User: What is the target here, and what are the two starting sequences?

Advisor: The target is a phage tail assembly protein from Selenomonadaceae, possibly one domain of it. The binder is a nanobody, and both chains are numbered sequentially from their first residue.

Target: MKKETVFETADGKKLHLSLNIRDMMAIERDIDCSLFAVMTDVGMGYMRSMTVKFTASVLRHAMPKGTTEEDAEKLIEEHCHAGGTLDGLNTVVLNTLFATGMFTPGKVEEAAEEK
Starting nanobody: QVQLVESGGGLVQAGDSLRLSCAASGRTDSIFLMAWFRQAPGKEREFVAAIMVVFGKTYYADSVRGRFTISKDNAKNTVNLRMNSLKSEDTAIYYCAAAPFSSLKNYRDPESYNYWGQGTQVTVSS

The predicted pose of the binder on its target:
Amino acid sequence: MKKETVFETADGKKLHLSLNIRDMMAIERDIDCSLFAVMTDVGMGYMRSMTVKFTASVLRHAMPKGTTEEDAEKLIEEHCHAGGTLDGLNTVVLNTLFATGMFTPGKVEEAAEEK
Amino acid sequence: QVQLVESGGGLVQAGDSLRLSCAASGRTDSIFLMAWFRQAPGKEREFVAAIMVVFGKTYYADSVRGRFTISKDNAKNTVNLRMNSLKSEDTAIYYCAAAPFSSLKNYRDPESYNYWGQGTQVTVSS
């Protein structure tokens, strides 16, 4: 059984976030980029793939069926206006992707430290 | 808010092993990275080890590589530091720290961490 992550927005709403393979395919279509490429950058600590569009796409597809792009955009806006940060949302988004278990890296511990 | 509580410090002999724990509570879903830092008397706080909490990737300072192991217990939001083959130069106050994703590129820099524990003393006598 696939585990969900639970996120409480800055305005107190609890979101139940989970991704299946169809969700991940929809995200790749939205961002026109492979999620493996994104997660490779993440493993190196690079933020270039962490666009607002990426964040909105993951949130949209991790939330219940019927969630729209506009719903995800409003969520980001409301979170930030209530004192939350985009960095906090991006952390939740990345943790949701990692929780799928599909992006477990090899043992490349040293390569990410200096390069 | 995130709260971090360290435990497991103490006085040991050189060559001994010790296990530190850091329990995280509060709004922990936004934590991406947890780390151990240490500070010896009269010295600056230095990086020891870090772990991507959900992902499990680990990082170590050269001075502890092969001797220390950082690990996570997802069931309890706890990160552990197992310290083997302790030396007198490992004597310090050990601090647990936590940070969001944006801090990953500067994981060795204590200023990149948003949340800190109060520290636990580790003393290694020769």

User: Where does the nanobody sit, and how is that known?

Advisor: It sits on a mostly helical face of the target. Target residues V42 to M44 and D87 to F98 supply helical surface, F7 and E8 lie on a strand, and loops around G45 to M47 and F103 to P105 border the site. In the binder, CDR1 reaches the strand and the long helix, CDR2 covers N95, F98 and the loop at T104, and CDR3 sets F101 among V42, G45, M47 and L94. All of this, rankings included, is a prediction model's reading of the interface; nothing here was measured in a lab.

User: Take L33I in CDR1 together with Y107F in CDR3. How does that mutant fare?

Advisor: It ranks worse than the parent, which stays the starting design. Neither L33 nor Y107 has a steady target contact beforehand, and the model does not place the replacements reliably. The contacts therefore don't explain the result, and the two mutations can't be told apart.

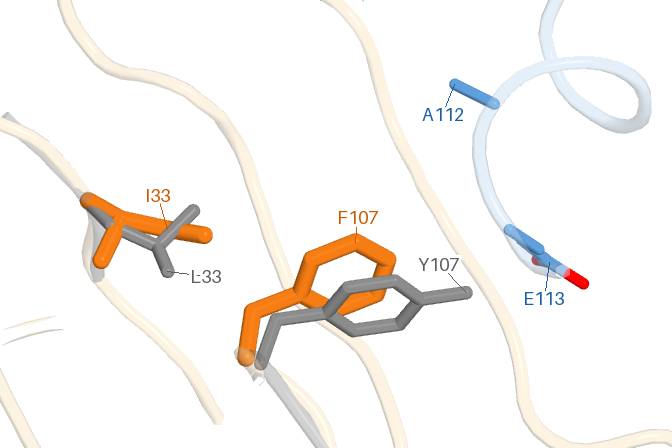
L33I and Y107F laid onto the earlier pose, with old side chains in gray, new ones in orange and target residues A112 and E113 in blue. In every panel, a dashed line is a polar contact in that particular model; the description keeps to bonds found in a majority of the models.

User: What about F101N, at the CDR3 residue among V42, G45, M47 and L94?

Advisor: The mutant is inferior by the score, so the parent is unchanged. F101 fills a largely nonpolar patch of the target, while its backbone hydrogen-bonds to T91. N101 has no dependable modelled position. A likely reason is polarity: asparagine is a poor match for those greasy neighbors.

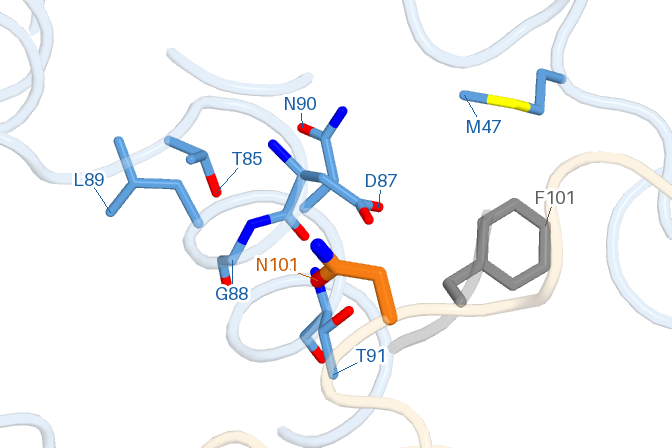
F101N laid onto the earlier pose, with target residues M47, D87, T91 and their neighbors.

User: Now K57R in CDR2 with Y107P in CDR3?

Advisor: This pair comes out behind in the prediction, and the parent stays. K57 only grazes the target's G43 and V108, and Y107 again starts without a steady contact. With neither new residue placed confidently, the contacts offer no explanation, and the loss can't be assigned to one mutation.

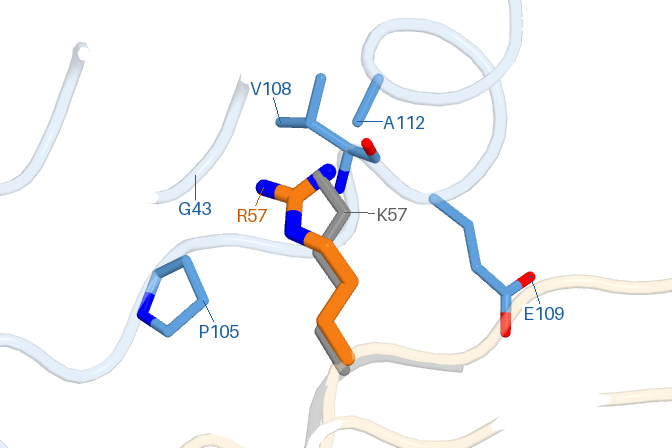
K57R laid onto the earlier pose, near target residues G43, P105, V108, E109 and A112.

User: Suppose F32 in CDR1 becomes alanine and K57 becomes phenylalanine: F32A, K57F.

Advisor: That mutant is expected to be a weaker binder than the parent, which is kept. F32 lies against T91, L94 and F98 on the target's long helix, whereas K57 has only its slight touch on G43 and V108. Alanine is far smaller than phenylalanine, so lost nonpolar contact at position 32 may contribute, though K57F was changed at the same time.

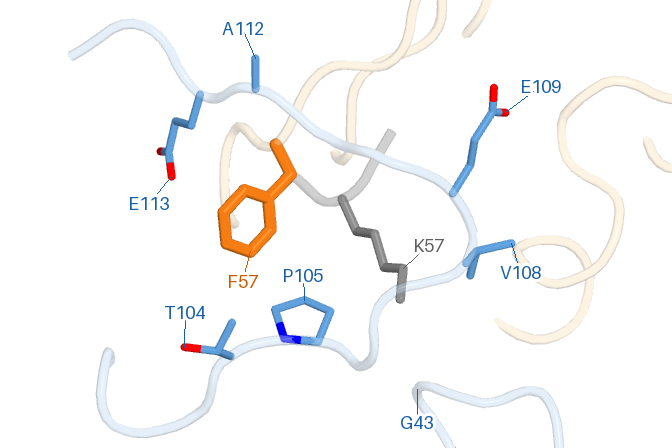
K57F beside target residues G43, T104, P105, V108, E109, A112 and E113.

User: How about Y59P in CDR2 with F101Y in CDR3?

Advisor: It is computed to be unfavorable, and the parent remains. Y59 brushes G43 and E113; F101 holds its nonpolar patch. Tyrosine keeps the aromatic ring but adds a polar hydroxyl, which may suit that patch less well. Y59P could equally be responsible, and neither new side chain is placed with confidence.

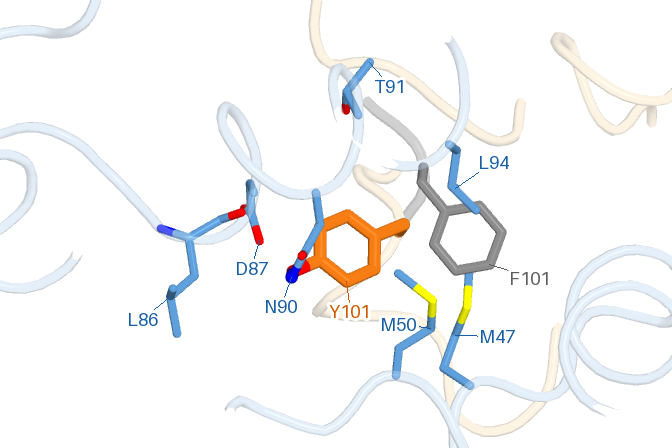
F101Y beside target residues M47, M50, L86, D87, N90, T91 and L94.

User: And S30R in CDR1 with P100Q in CDR3?

Advisor: The parent holds, since this mutant ranks worse. S30 lightly meets the target's T91, and P100 rests against D87. Both replacements are bulkier and more polar, which may disturb a close fit, but their modelled positions are uncertain and the pair doesn't show which one matters.

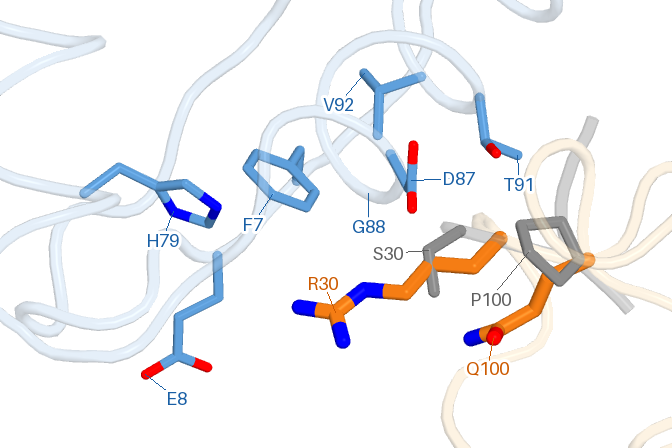
S30R and P100Q beside target residues including E8, D87, G88 and T91.

User: Next, two neighbors in CDR1: I31T and F32R.

Advisor: By the score this mutant is inferior, leaving the parent as it was. I31 hydrogen-bonds to N95 through its backbone, and F32 covers T91, L94 and F98. Putting a charged arginine where an aromatic ring met L94 and F98 is a plausible cause, though I31T is not excluded. The new contacts are not reliably modelled.

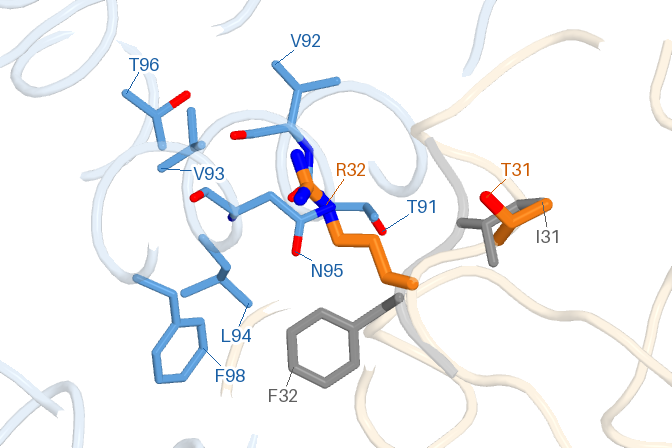
I31T and F32R laid onto the earlier pose, with target residues T91, L94, N95, F98 and their neighbors.

User: What does F55Y do in CDR2, where F55 touches F98, T104 and P105?

Advisor: It comes out ahead in the prediction, so the parent now carries Y55. Tyrosine keeps the ring and the same three target contacts. Elsewhere, the binder's D29 also gains contact with V92. The added hydroxyl may suit this more mixed, partly polar edge, but no new contact at position 55 confirms that.

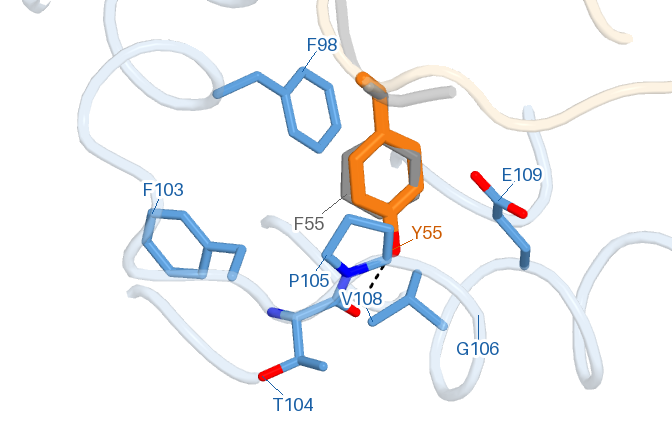
F55Y beside target residues F98, F103, T104, P105, G106, V108 and E109.

User: With Y55 in the parent, consider F101V and S102T, side by side in CDR3.

Advisor: The mutant ranks worse, and the parent stays. V101 keeps M47, L94 and the backbone hydrogen bond to T91, but loses V42 and G45. At position 102, the side chain's hydrogen bond to D87 survives while the backbone's disappears. The whole pose also shifts. Valine's smaller side chain may fill the patch less fully, though S102T shares the doubt.

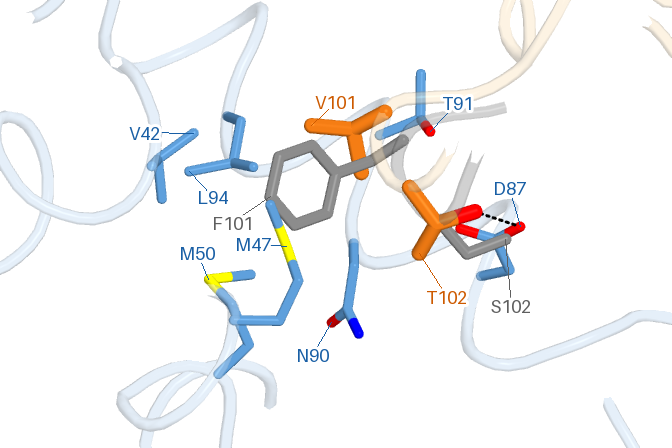
F101V and S102T beside target residues V42, M47, M50, D87, N90, T91 and L94.

User: R27T in CDR1 with F101L in CDR3?

Advisor: This one is computed to be far less favorable than the parent, which is retained. R27's side chain hydrogen-bonds to the backbone of E8 and lies along that residue; threonine is shorter and uncharged. Leucine stays nonpolar but gives up F101's aromatic ring. Either change could hurt, and the model commits to no clear position for T27 or L101.

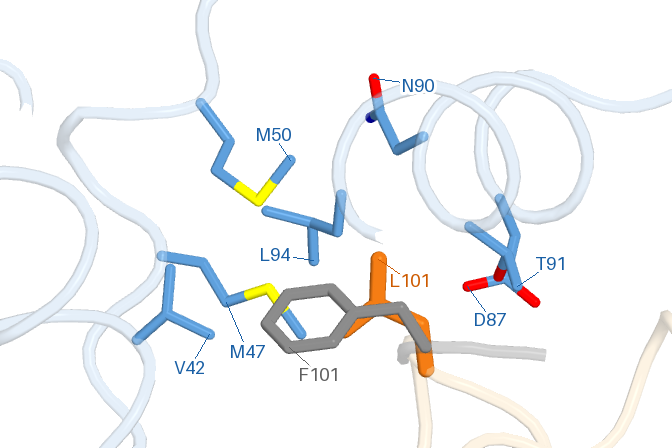
F101L beside target residues V42, M47, M50, D87, N90, T91 and L94.

User: Try Y55F in CDR2 with K105D in CDR3, where K105 lies against G45 and Y46.

Advisor: It is expected to be a weaker binder, so Y55 and K105 both stay in the parent. Y55F removes the hydroxyl, while K105D swaps a positive charge for a negative one. With the acidic E110, E113 and E114 of the target nearby, that swap may be unwelcome. The mutations are not separated, and the new contacts are uncertain.

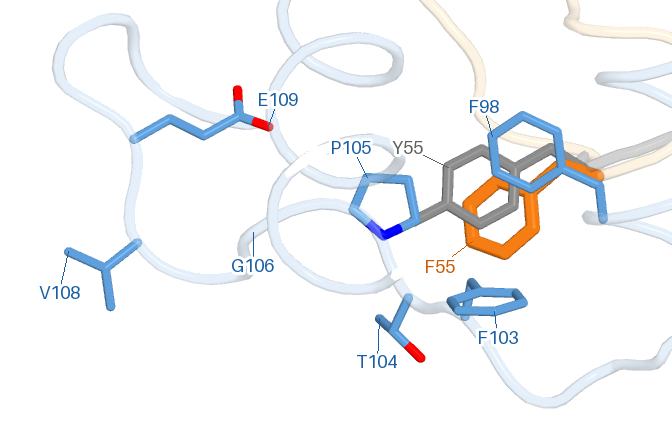
Y55F beside target residues F98, F103, T104, P105, G106, V108 and E109.

User: P100S on its own, at the proline against D87?

Advisor: It falls far behind in the prediction, and the parent keeps P100. Serine is smaller and more polar, so it may not replace proline's contact with D87. That contact looks modest for so large a drop, and S100 is not confidently placed, so the explanation is incomplete.

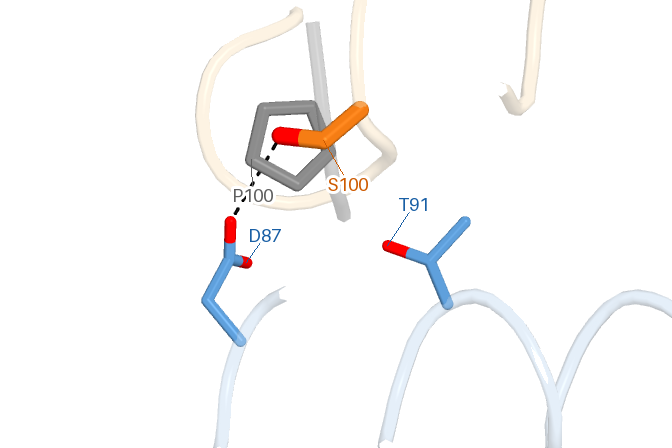
P100S beside target residues D87 and T91.

User: D29V in CDR1?

Advisor: D29V is far inferior by the score, and D29 stays. In the parent, the aspartate touches F7 and V92, and its side chain hydrogen-bonds to the backbone of E8. Valine has no polar group to make that bond, which is a likely reason for the loss. Its own contacts are not clearly resolved.

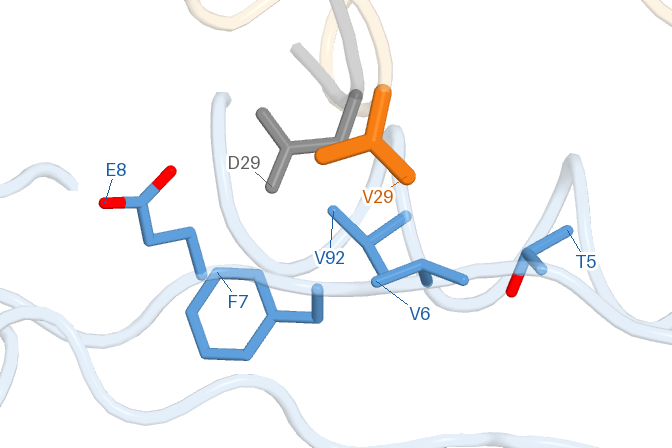
D29V laid onto the earlier pose, with target residues T5, V6, F7, E8 and V92.

User: K105R and Y107K, both in CDR3?

Advisor: This mutant is superior by the score, and the parent now carries R105 and K107. R105 keeps G45 and Y46, adds contact with E114, and its side chain hydrogen-bonds to the backbone of M44. K107, where tyrosine had no steady contact, forms a salt bridge with E113. Positive charge plausibly suits this acidic edge, though the gain can't be divided between the two.

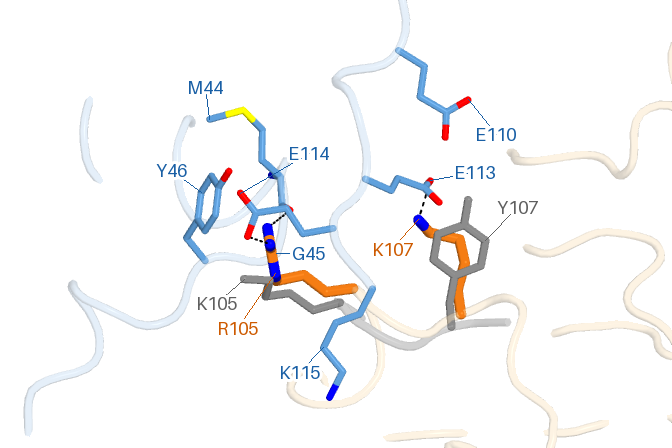
K105R and Y107K beside target residues M44, G45, Y46, E110, E113, E114 and K115.

User: From that parent, F101I and R105V?

Advisor: It ranks far worse, so F101 and R105 remain. I101 keeps M47, L94 and the backbone bond to T91 and gains D87 and N90, but drops V42, G45 and Y46. V105 meets only M47, losing the hydrogen bond to M44 and the contact with E114. Losing arginine's charge and reach may matter, as may losing the ring at 101; the pair leaves that open.

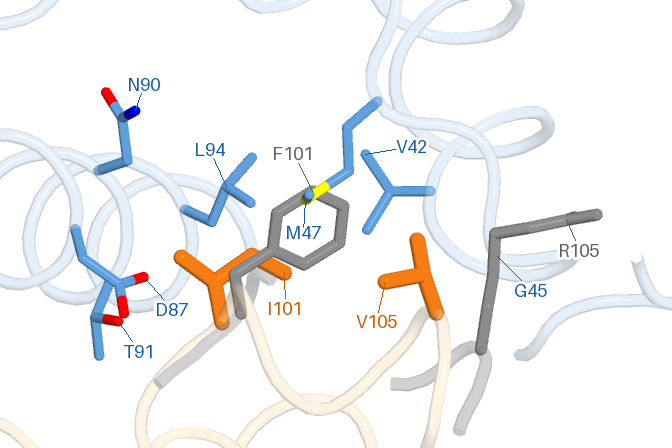
F101I and R105V beside target residues V42, G45, M47, D87, N90, T91 and L94.

User: S30L in CDR1, where S30 touches G88?

Advisor: S30L is computed to be favorable, and L30 joins the parent. Leucine touches the same glycine, so the listed contacts don't account for the gain. Its larger nonpolar side chain may simply cover more surface there.

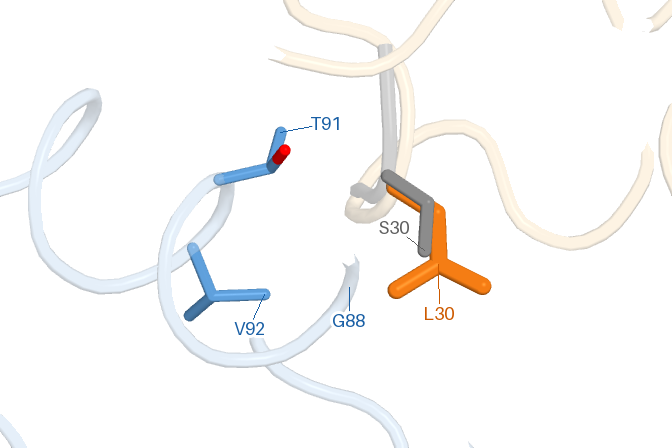
S30L beside target residues G88, T91 and V92.

User: F32W, swapping one aromatic for a bigger one?

Advisor: The prediction puts it far behind, and F32 stays. In the parent, F32 contacts T91 and F98. Tryptophan is aromatic too, so its extra bulk is the likelier problem, but W32 has no dependable modelled contacts to show this.

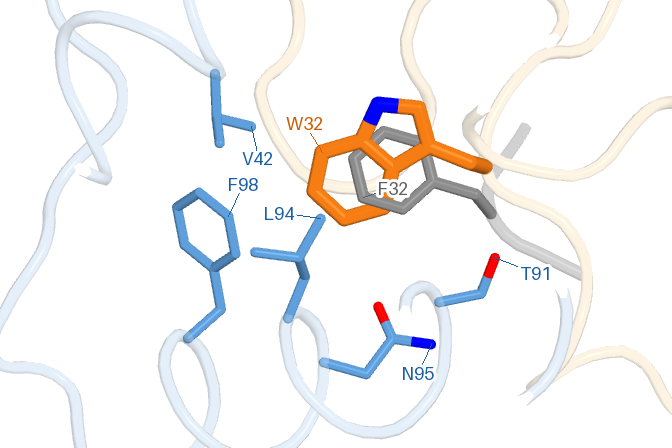
F32W beside target residues V42, T91, L94, N95 and F98.

User: And Y55F with S102F?

Advisor: This mutant is expected to be a much weaker binder, and the parent stands. The pose shifts: F55 leaves F98 and T104 for M39, V42 and G43. F102 keeps the backbone hydrogen bond to D87 but loses the one serine's side chain made. D29's bond to E8 and L30's contact with G88 also vanish. A bulky, nonpolar ring in place of small, polar S102 may drive this, but Y55F came with it.

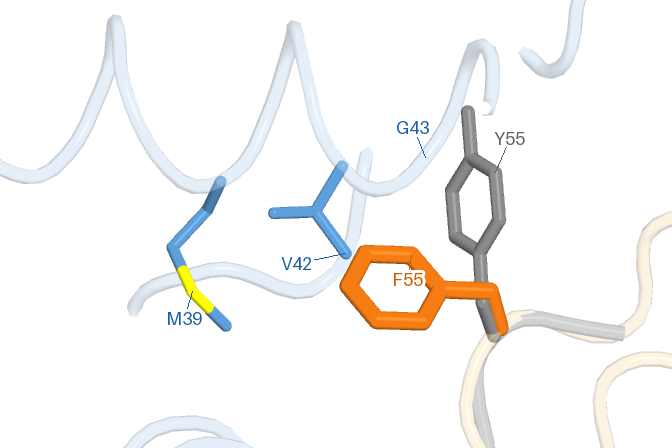
Y55F with the old binder laid onto the new pose, near target residues M39, V42 and G43.

User: Which design stands at the end?

Advisor: The parent carrying S30L, F55Y, K105R and Y107K. It ranks far better than the start, with moderate confidence in its predicted interface; whether it truly binds is unknown.

Final nanobody: QVQLVESGGGLVQAGDSLRLSCAASGRTDLIFLMAWFRQAPGKEREFVAAIMVVYGKTYYADSVRGRFTISKDNAKNTVNLRMNSLKSEDTAIYYCAAAPFSSLRNKRDPESYNYWGQGTQVTVSS

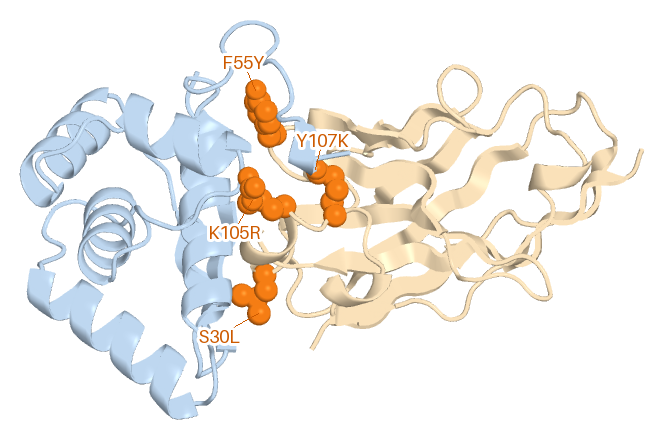
The whole final complex, target in pale blue and binder in pale orange, with the side chains that differ from the start as orange spheres.

User: So what does this target want from a binder?

Advisor: The predictions favor phenylalanine at 101, set among V42, G45, M47 and L94. Asparagine loses there on its own, while tyrosine, valine, leucine and isoleucine lose only in company. At 32, phenylalanine is favored against T91 and F98: tryptophan fails alone, alanine and arginine in pairs. D29 should keep its polar, acidic side chain for the backbone of E8, and P100 its proline beside D87. R27 and S102 look worth keeping for their hydrogen bonds to E8 and D87, though their replacements were never tested alone.

At 30, nonpolar leucine is favored over serine, and arginine fared badly in a pair. At 55, tyrosine beats phenylalanine directly, and both paired reversions lose. Near E113 and E114, positive charge at 105 and 107 is favored as a pair, while aspartate or valine at 105 appears in losing pairs. The K107 salt bridge is less certain, as it is absent from the final predicted contacts. What to avoid, then, is polarity at 101, extra bulk at 32, and loss of the polar group at 29.